A binding site that mixes hydrocarbon with charge poses a double problem: a binder must cover the nonpolar patches without burying charged groups that have no partner. The site here belonged to an ABM domain-containing protein from Mycobacteriales, and the binder was an antibody Fv. All structures and binding effects were computed, and none was checked by experiment.

Target sequence: MTGSQKHSPFILINTFTPVEGGIDALAAFQIDEMQDMRAEAASHGWRGNEVYRTRDGASLIVVTRFRSAEAKESWVETDRFRRHVEGIAPLIKGVVSVPVALIATHSGSGDAD

Starting Fv: VH: QVQLVQSGAEVKKPGSSVKVSCKASGGSSDLHRDSWVRQAPGQGLEWMGGIILTLDFRNYAQKFQGRVTITADESTSTAYMELSSLRSEDTAVYYCAREIFVNSLRTSERILVIDIWGQGTTVTVSS VL: QSALTQPASVSASPGQSITISCTGTSSNPRLMKYVSWYQQHPGKAPKLLIFDVSQRPSGVSHRFSGSKSGNTASLTISGLQAEDEADYYCASRERKFLAVFGTGTKVTVL

Computed backbone of the complex, before any changes:
């Protein structure tokens, strides 16, 4: 497995606070938008995301992976990304955006299914 | 209440660049845009561009596209505007301003409103 | 060049009312959807007076009111006072995130 770690991806964790009563609309918007923009985002080094709703419904958490920080900057300068922001901004009260590094991964035994 | 404090006056030669800072204090976690507006002597207000840092969003007025770069540093609560290839016509007071999202009582849409302004930074471009 | 046109100047005596117009282009009806007004005294930063056509922020005198009709927004200053002598700008958006200011109006109190 020595050839599997070539680059450190750029990982961004966004925690969105929806406008009052807006968690369902925000979640639907994010899911639909990603389906629409996925191919163009991938051409700019977007590697994928995971979308979580907190169990209390207070936040939507999106973990996004890019090939590099430069890839992320290339993506956010596109017109498609700007249109995404124009659509999401009215749905949220705020967002906390934290770049992170993966420092360890662990898995349990017997959890293959 | 948020306050915006800008860097001091600058005198520049044509062809050079200027970078103006705008530090926010009393900040909020609410979504906002930090924008730059200039005013030449005896002239009106001219919106240049803005940044929503937490959404990685930057946009510029067409007139300034290619010469202006707006950035921000969340750890210091400071926004920056850099204007390159300066000309005498760029002599102006440069304001930073914070835009907030408010609910329109008329339409129920959330809209941006320029709410708080910095004190202004005079940039003079002369030979 | 601004897409929002204002008269260059307006003057009146103390106690009178004045109205400042802000006219957009008919080619972009969005310009009159969400209009704000700013007051600027000489050497000072602008101050928000009115947003969303007619809403006053907390702390702004009830002497300031805003309205719109057709392709024109209006700021009315009633009971004109000496401190109202300033420049006034309307503002709007050509697109959701693309702001524009009007040409500005100098108000003189006679």
């Amino acid at each position: 497995m020595t050839g599997s770690q070539k680059h450190s991806p750029f990982i961004l964790i966004n925690t969105f606070t929806p406008v009052e009563g807006g968690i369902d609309a925000l979640a639907a918007f994010q899911i639909d938008e990603m389906q629409d923009m996925r191919a163009e985002a991938a051409s700019h080094g977007w590697r994928g995301n995971e979308v979580y709703r907190t169990r209390d419904g207070a936040s939507l958490i999106v973990v996004t992976r890019f090939r590099s920080a430069e890839a992320k900057e290339s993506w956010v300068e596109t017109d498609r990304f700007r249109r995404h922001v124009e659509g999401i901004a009215p749905l949220i009260k705020g967002v906390v955006s934290v770049p992170v590094a993966l420092i360890a991964t662990h898995s349990g035994s017997g959890d293959a299914d | 209440q948020v306050q915006l404090v800008q860097s001091g006056a600058e005198v520049k030669k044509p062809g050079s660049s200027v970078k103006v800072s705008c530090k926010a204090s009393g900040g909020s976690s609410d979504l906002h845009r930090d924008s730059w507006v200039r005013q030449a002597p005896g002239q009106g207000l001219e919106w240049m561009g803005g940044i929503i840092l937490t959404l990685d969003f930057r946009n510029y007025a067409q007139k300034f596209q290619g010469r202006v770069t707006i950035t921000a540093d969340e750890s210091t609560s400071t926004a920056y505007m850099e204007l390159s290839s300066l000309r005498s016509e760029d002599t102006a007071v440069y304001y930073c301003a914070r835009e907030i999202f408010v609910n329109s009582l008329r339409t129920s849409e959330r809209i941006l409103v320029i709410d708080i302004w910095g004190q202004g930074t005079t940039v003079t471009v002369s030979s | 060049q601004s897409a929002l046109t204002q008269p260059a100047s307006v003057s009146a005596s103390p106690g009178q009312s004045i109205t400042i117009s802000c006219t957009g282009t008919s080619s972009n009806p969005r310009l009159m959807k969400y209009v704000s007004w700013y007051q600027q005294h000489p050497g000072k930063a602008p101050k928000l007076l009115i947003f969303d056509v007619s809403q006053r922020p907390s702390g702004v005198s009830h002497r300031f009111s805003g309205s719109k009709s057709g392709n024109t927004a209006s700021l009315t200053i009633s009971g004109l006072q000496a401190e109202d002598e300033a420049d006034y700008y309307c503002a709007s958006r050509e697109r959701k995130f693309l702001a524009v200011f009007g040409t500005g109006t100098k108000v003189t109190v006679l």

Residues are numbered sequentially along each chain, with H: marking the heavy chain, L: the light chain and no prefix the target. The target offered helical side chains such as Lys72, Arg82, Val85, Glu86, Ile88 and Ala89, alongside Ile92 in a loop and Val95 in a strand. The starting design, the initial lead, met them mostly through CDR-H2.

The first candidate combined L:Arg93Tyr and L:Lys96Pro in CDR-L3. The arginine had no steady target contact, and the lysine only grazed Glu86 and Pro90. It ranked higher and became the current lead. L:Pro96 packed against Glu86, while L:Tyr93 made no lasting contact. Proline restricts backbone motion and may have steadied the loop, although either change could have contributed.

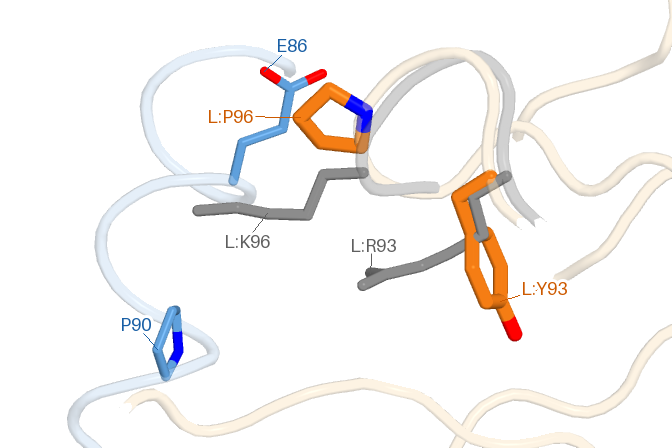
L:Lys96Pro and L:Arg93Tyr with Glu86 and Pro90, showing old side chains in gray, new ones in orange and target residues in blue. Each close-up shows one of several predicted models, with close polar atoms joined by dashes; the text goes by what most predictions agree on, which may be fewer bonds.

H:Leu31Gln came with H:Asp56Trp. The leucine packed on Ala89 and Ile92 and shared a backbone hydrogen bond with Lys93; the aspartate formed a salt bridge with Lys72, lay near Glu73 and touched Val76 and Phe81. Computed binding went down sharply. Glutamine kept the backbone bond but traded Ala89 for Gly94, and tryptophan reached Leu12 and Ser97. The wider coverage apparently could not repay the loss of the salt bridge and of hydrogen bonds from H:Arg58 and H:Arg110.

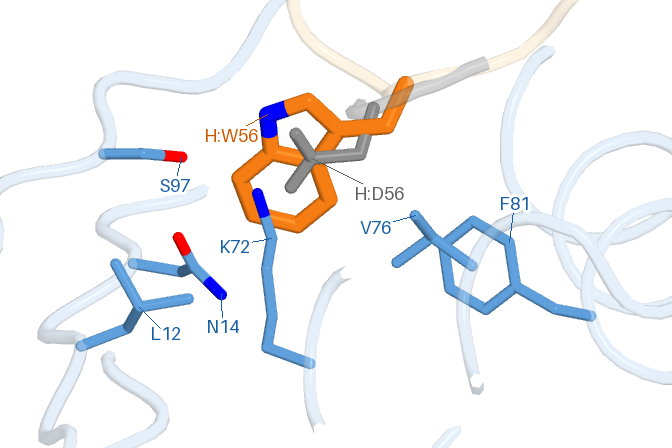
H:Asp56Trp with Leu12, Lys72, Val76, Phe81 and Ser97.

H:Phe57Val and H:Phe101Leu replaced rings that rested, respectively, on Arg82 and Val85 and on Ala89. This candidate ranked far lower. Both new residues kept those partners, but H:Asp56 slipped off Val76 and Phe81, and H:Arg110 lost a hydrogen bond to the Pro90 backbone. Smaller side chains probably filled the space less well.

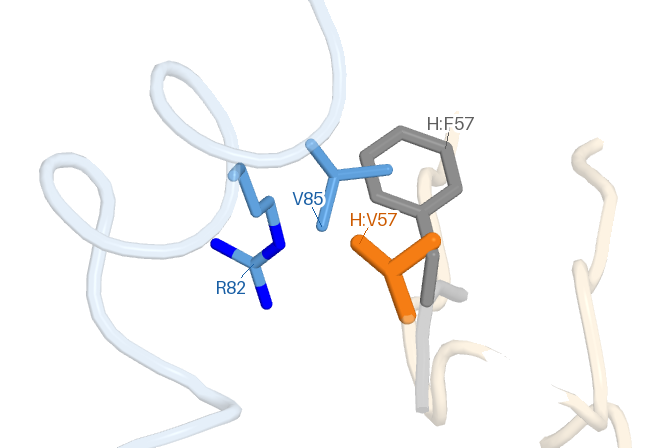
H:Phe57Val with Arg82 and Val85.

Another candidate joined H:Ser29Ile, H:Arg58Gln and H:Phe101Leu. The serine brushed Lys93 and Gly94, the arginine's backbone hydrogen-bonded to Arg82, and the phenylalanine covered Ala89. Computed binding fell steeply, and no reliable pose emerged. Shrinking H:Phe101 was again a suspect, but the cause could not be separated.

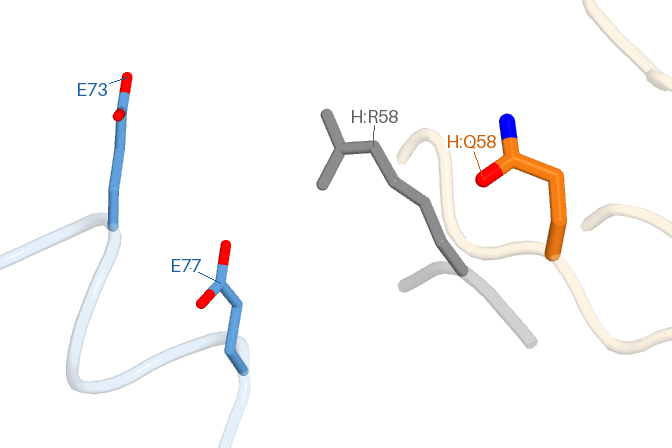
H:Arg58Gln with Glu73 and Glu77.

H:Thr54Ile and H:Phe57Thr altered the CDR-H2 residues lying on Val95 and on Arg82 and Val85. The pair ranked well below the current lead. Isoleucine still touched Val95, but threonine reached only Val85. An aromatic face can lie along an arginine side chain, and losing that arrangement may have outweighed a new salt bridge between L:Arg95 and Asp79.

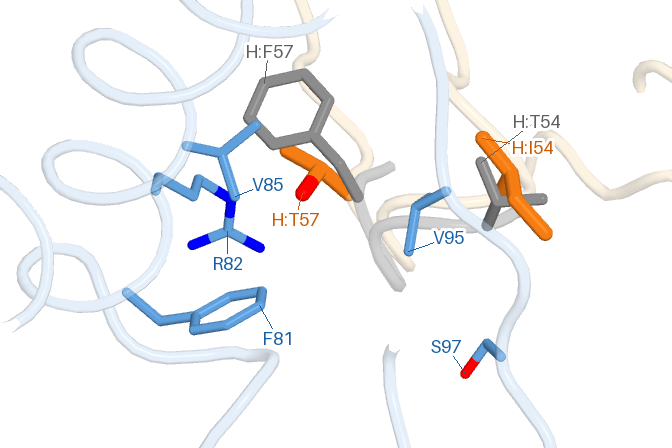
H:Phe57Thr and H:Thr54Ile with Phe81, Arg82, Val85, Val95 and Ser97.

With H:Phe57Glu and H:Phe101Val, the rings on Arg82, Val85 and Ala89 were exchanged for an acid and a short branched group. Computed binding dropped heavily, leaving no trustworthy pose. Glutamate could in principle pair with Arg82, but would be a poor cover for Val85.

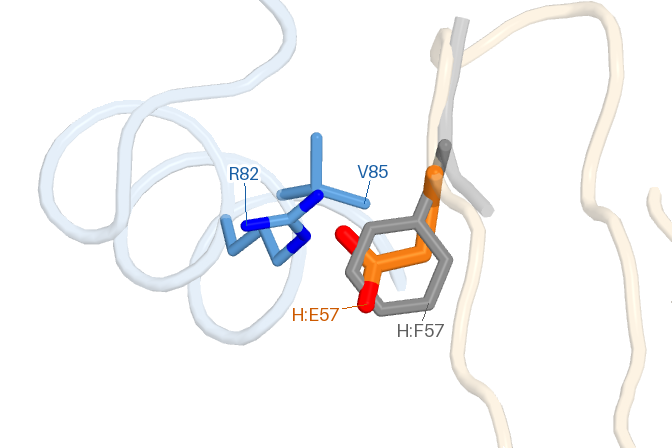
H:Phe57Glu overlaid on the earlier pose, with Arg82 and Val85.

H:Leu55Asp accompanied H:Phe57Pro. The leucine sat among Val85, Ile88, Ile92 and Val95, next to the phenylalanine on Arg82 and Val85. The candidate ranked far lower and could not be placed with confidence. Burying a carboxylate among hydrocarbons is costly, and proline may also have distorted the loop.

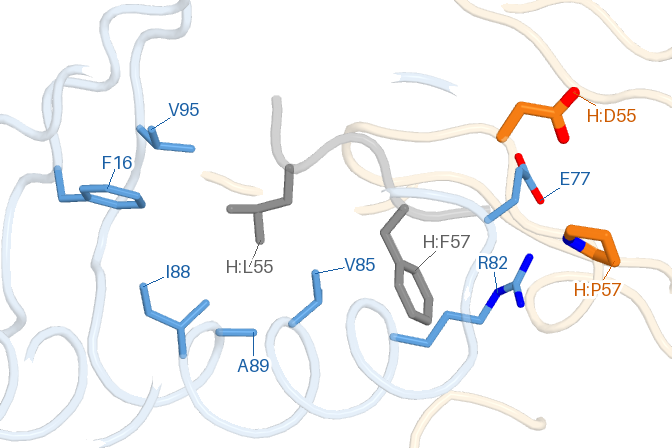
H:Leu55Asp and H:Phe57Pro overlaid on the earlier pose, with Arg82, Val85, Ile88 and Val95.

H:Leu31Met, H:Asp56Arg and L:Phe97Leu changed residues that met Ala89, Ile92 and Lys93; Lys72, Val76 and Phe81; and Glu86, respectively. Down went computed binding, by a wide margin, with no dependable pose. Placing a positive charge beside Lys72 was one plausible cause.

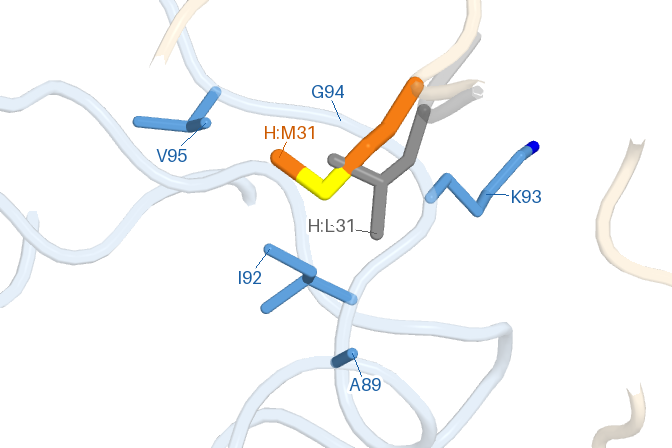
H:Leu31Met overlaid on the earlier pose, with Ala89, Ile92 and Lys93.

H:Ser29Gly and H:Leu55Ala shortened the serine skimming Lys93 and Gly94 and the leucine in the nonpolar hollow around Ile88 and Val95. This candidate also ranked much lower, and its placement was uncertain. Alanine would likely leave the hollow underfilled, while glycine could loosen CDR-H1.

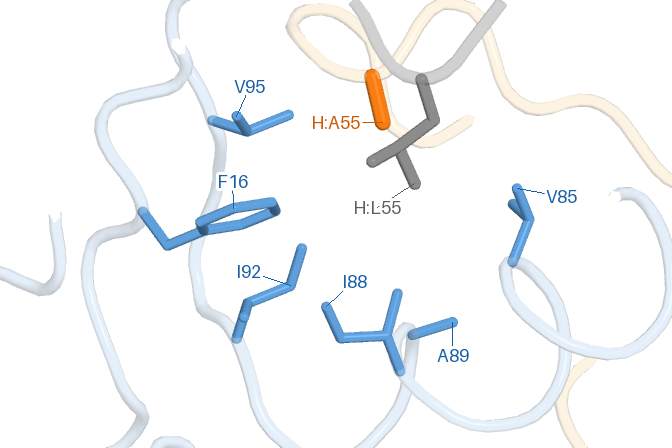
H:Leu55Ala with Val85, Ile88, Ile92 and Val95.

H:Phe101Trp was paired with L:Arg95Ser. The phenylalanine lay on Ala89, and the arginine had no persistent partner in the current lead. Computed binding went up, and both changes were kept. Tryptophan stayed on Ala89, while serine made no steady contact. A broader ring may cover this small side chain better, consistent with the earlier leucine and valine candidates, but removing the arginine could also have helped.

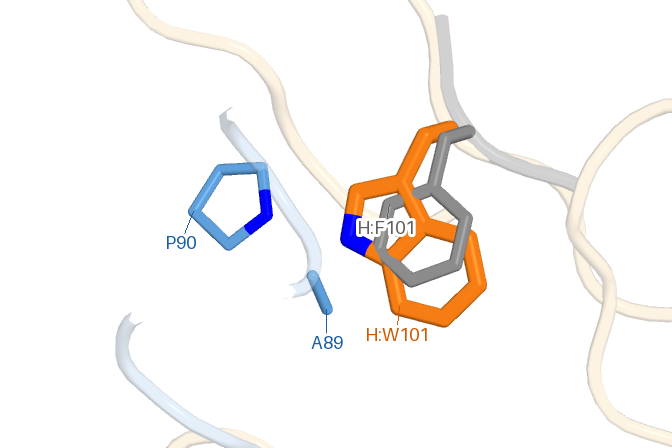
H:Phe101Trp with Ala89 and Pro90.

Next came H:Leu55Val and L:Pro96Thr, where leucine touched Val85, Ile88 and Val95 and proline touched Glu86. The result ranked far lower, with no credible pose. Valine's shorter reach or the loss of proline's rigidity might have been responsible.

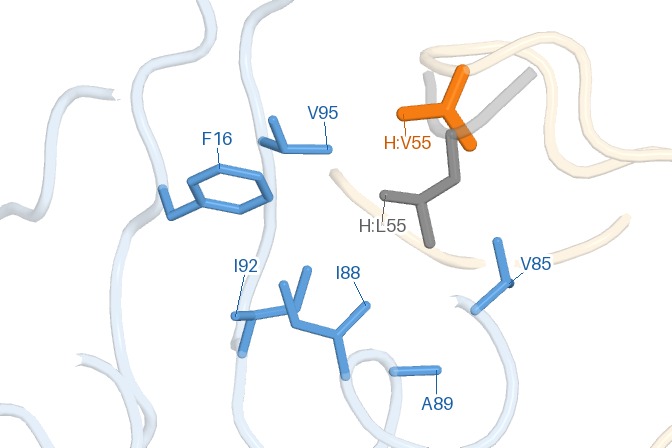
H:Leu55Val overlaid on the earlier pose, with Val85, Ile88 and Val95.

H:Arg33Tyr, H:Ser108Asp and L:Leu98Asn all replaced residues lacking steady target contacts. The candidate ranked higher and took over as the current lead. None of the new residues held a contact either, but H:Asn59 gained a hydrogen bond to Arg82 and H:Trp101 reached Pro90, while H:Leu55 left Val85. The benefit was presumably indirect, perhaps through loop shape or charge.

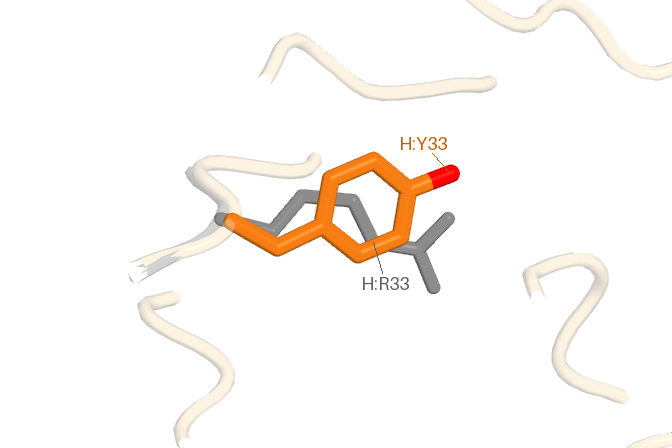
H:Arg33Tyr, with no target residue close enough to be drawn.

H:Leu31Trp, H:Leu55Ile and L:Phe97Leu were tried together. The old residues met Ala89, Ile92 and Lys93; Ile88, Ile92 and Val95; and Val85 and Glu86, respectively. Computed binding declined greatly, and the pose was unresolved. Tryptophan may have crowded its site, and isoleucine, though as large as leucine, branches closer to the backbone.

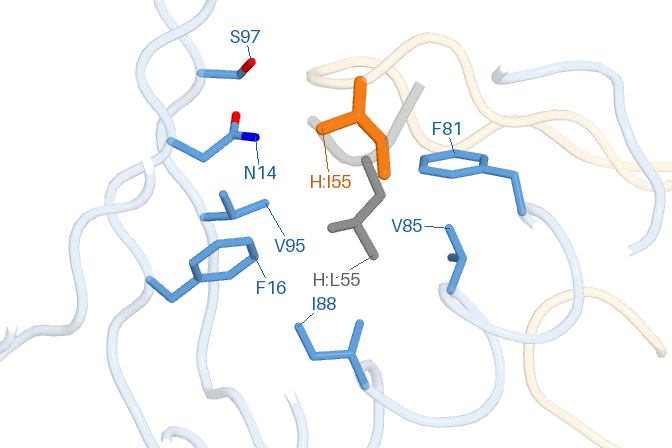
H:Leu55Ile with Phe16, Val85, Ile88 and Val95.

H:Asp30Asn and L:Phe97Tyr changed an aspartate at the fringe of Lys93 and a ring on Val85 and Glu86. This candidate ranked lower. Asparagine remained marginal and tyrosine kept only Glu86, though H:Leu55 picked up Val85 and Ala89. The added hydroxyl may have shifted the ring, or neutralizing the aspartate may have weakened a loose attraction to Lys93.

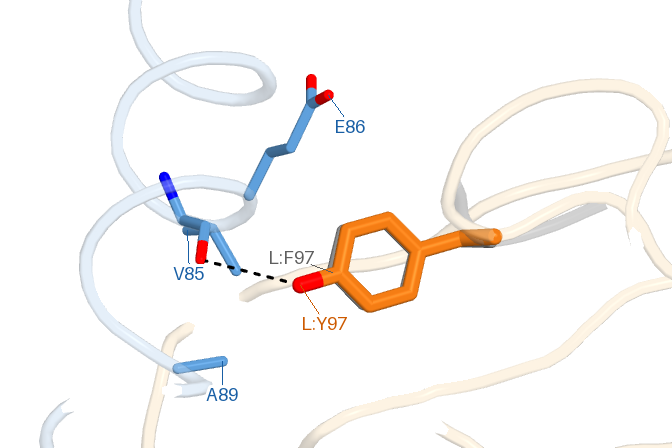
L:Phe97Tyr with Val85, Glu86 and Ala89.

H:Leu55His and L:Pro96Gln replaced the leucine on Ile88, Ile92 and Val95 and the proline on Glu86. A large fall in computed binding followed. Glutamine hydrogen-bonded to the Glu86 backbone, but histidine touched only Val85, and both H:Trp101's packing and H:Arg110's hydrogen bond at Pro90 were lost. The polar ring seemed unable to occupy the hollow.

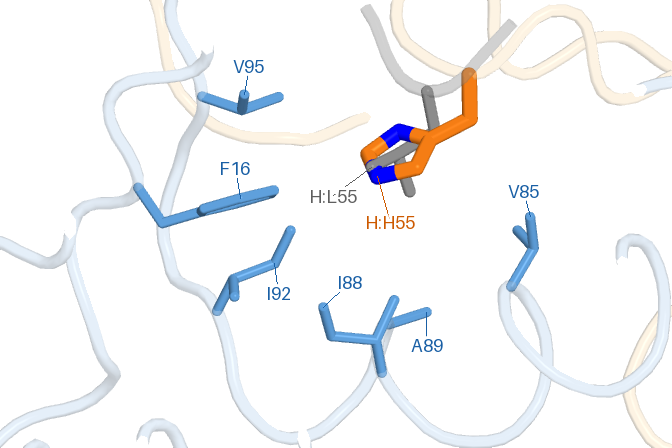
H:Leu55His with Val85, Ile88, Ile92 and Val95.

H:Asp30Ser, H:Phe57Trp and L:Phe97Tyr revisited the residue grazing Lys93, the ring on Arg82 and Val85, and the ring on Val85 and Glu86. The combination ranked far below the current lead. Tryptophan and tyrosine hydrogen-bonded to the backbones of Arg82 and Glu86, respectively, while tyrosine lost Val85 and L:Pro96 lost Glu86. These contacts did not readily explain so large a drop.

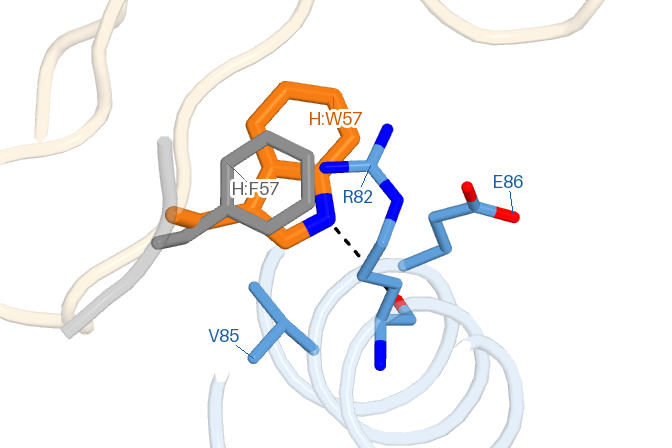
H:Phe57Trp with Arg82, Val85 and Glu86.

H:Leu55Met, H:Asp56Glu and H:Phe57Pro rewrote the stretch touching Ile88, Ile92 and Val95; Lys72 and Val76; and Arg82 and Val85. Computed binding went far down. Glutamate preserved the Lys72 salt bridge but lost Val76, methionine touched only Val85 and Val95, and proline gave up Arg82. Retaining the charge pair evidently did not make up for the altered packing.

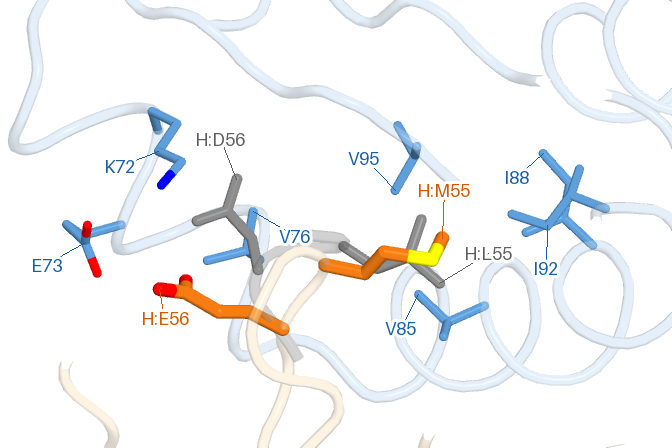
H:Leu55Met and H:Asp56Glu with Lys72, Val76, Val85, Ile88 and Val95.

The best design therefore carried L:Arg93Tyr, L:Arg95Ser, L:Lys96Pro, L:Leu98Asn, H:Arg33Tyr, H:Phe101Trp and H:Ser108Asp. It ranked far higher than the start, with a confidently predicted interface.

Final Fv: VH: QVQLVQSGAEVKKPGSSVKVSCKASGGSSDLHYDSWVRQAPGQGLEWMGGIILTLDFRNYAQKFQGRVTITADESTSTAYMELSSLRSEDTAVYYCAREIWVNSLRTDERILVIDIWGQGTTVTVSS VL: QSALTQPASVSASPGQSITISCTGTSSNPRLMKYVSWYQQHPGKAPKLLIFDVSQRPSGVSHRFSGSKSGNTASLTISGLQAEDEADYYCASYESPFNAVFGTGTKVTVL

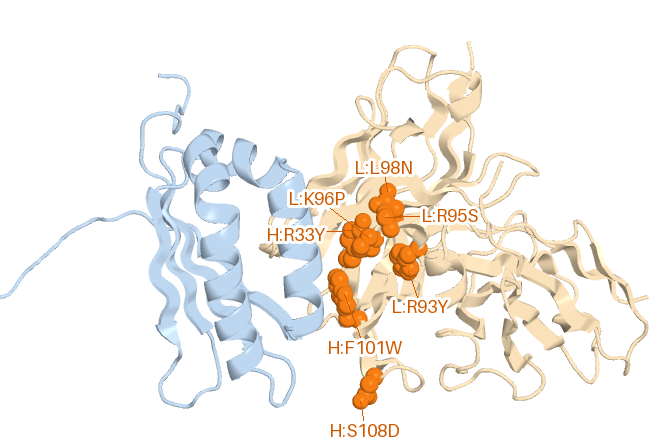
The final complex, with the target pale blue, the binder pale orange and side chains differing from the start as orange spheres.

Because changes always came in groups, the preferences at individual positions remain inferences. The predictions favored an intact CDR-H2: leucine at H:55 against Ile88, Ile92 and Val95, aspartate at H:56 beside Lys72, and phenylalanine at H:57 across Arg82 and Val85. Around that core they favored H:Leu31 on Ala89 and Ile92, a large aromatic at H:101 over Ala89 and Pro90, and L:Pro96 and L:Phe97 against Glu86. H:Arg110 by Val19 and Pro90 was a further contact, though never varied.

The gains came from changes around the core, each set including removal of a positive charge that had little or no target contact. The predictions argued against putting polar or differently shaped residues in the leucine's hollow, shrinking the aromatic rings, giving up the acid at Lys72, or trading close nonpolar packing for extra hydrogen bonds.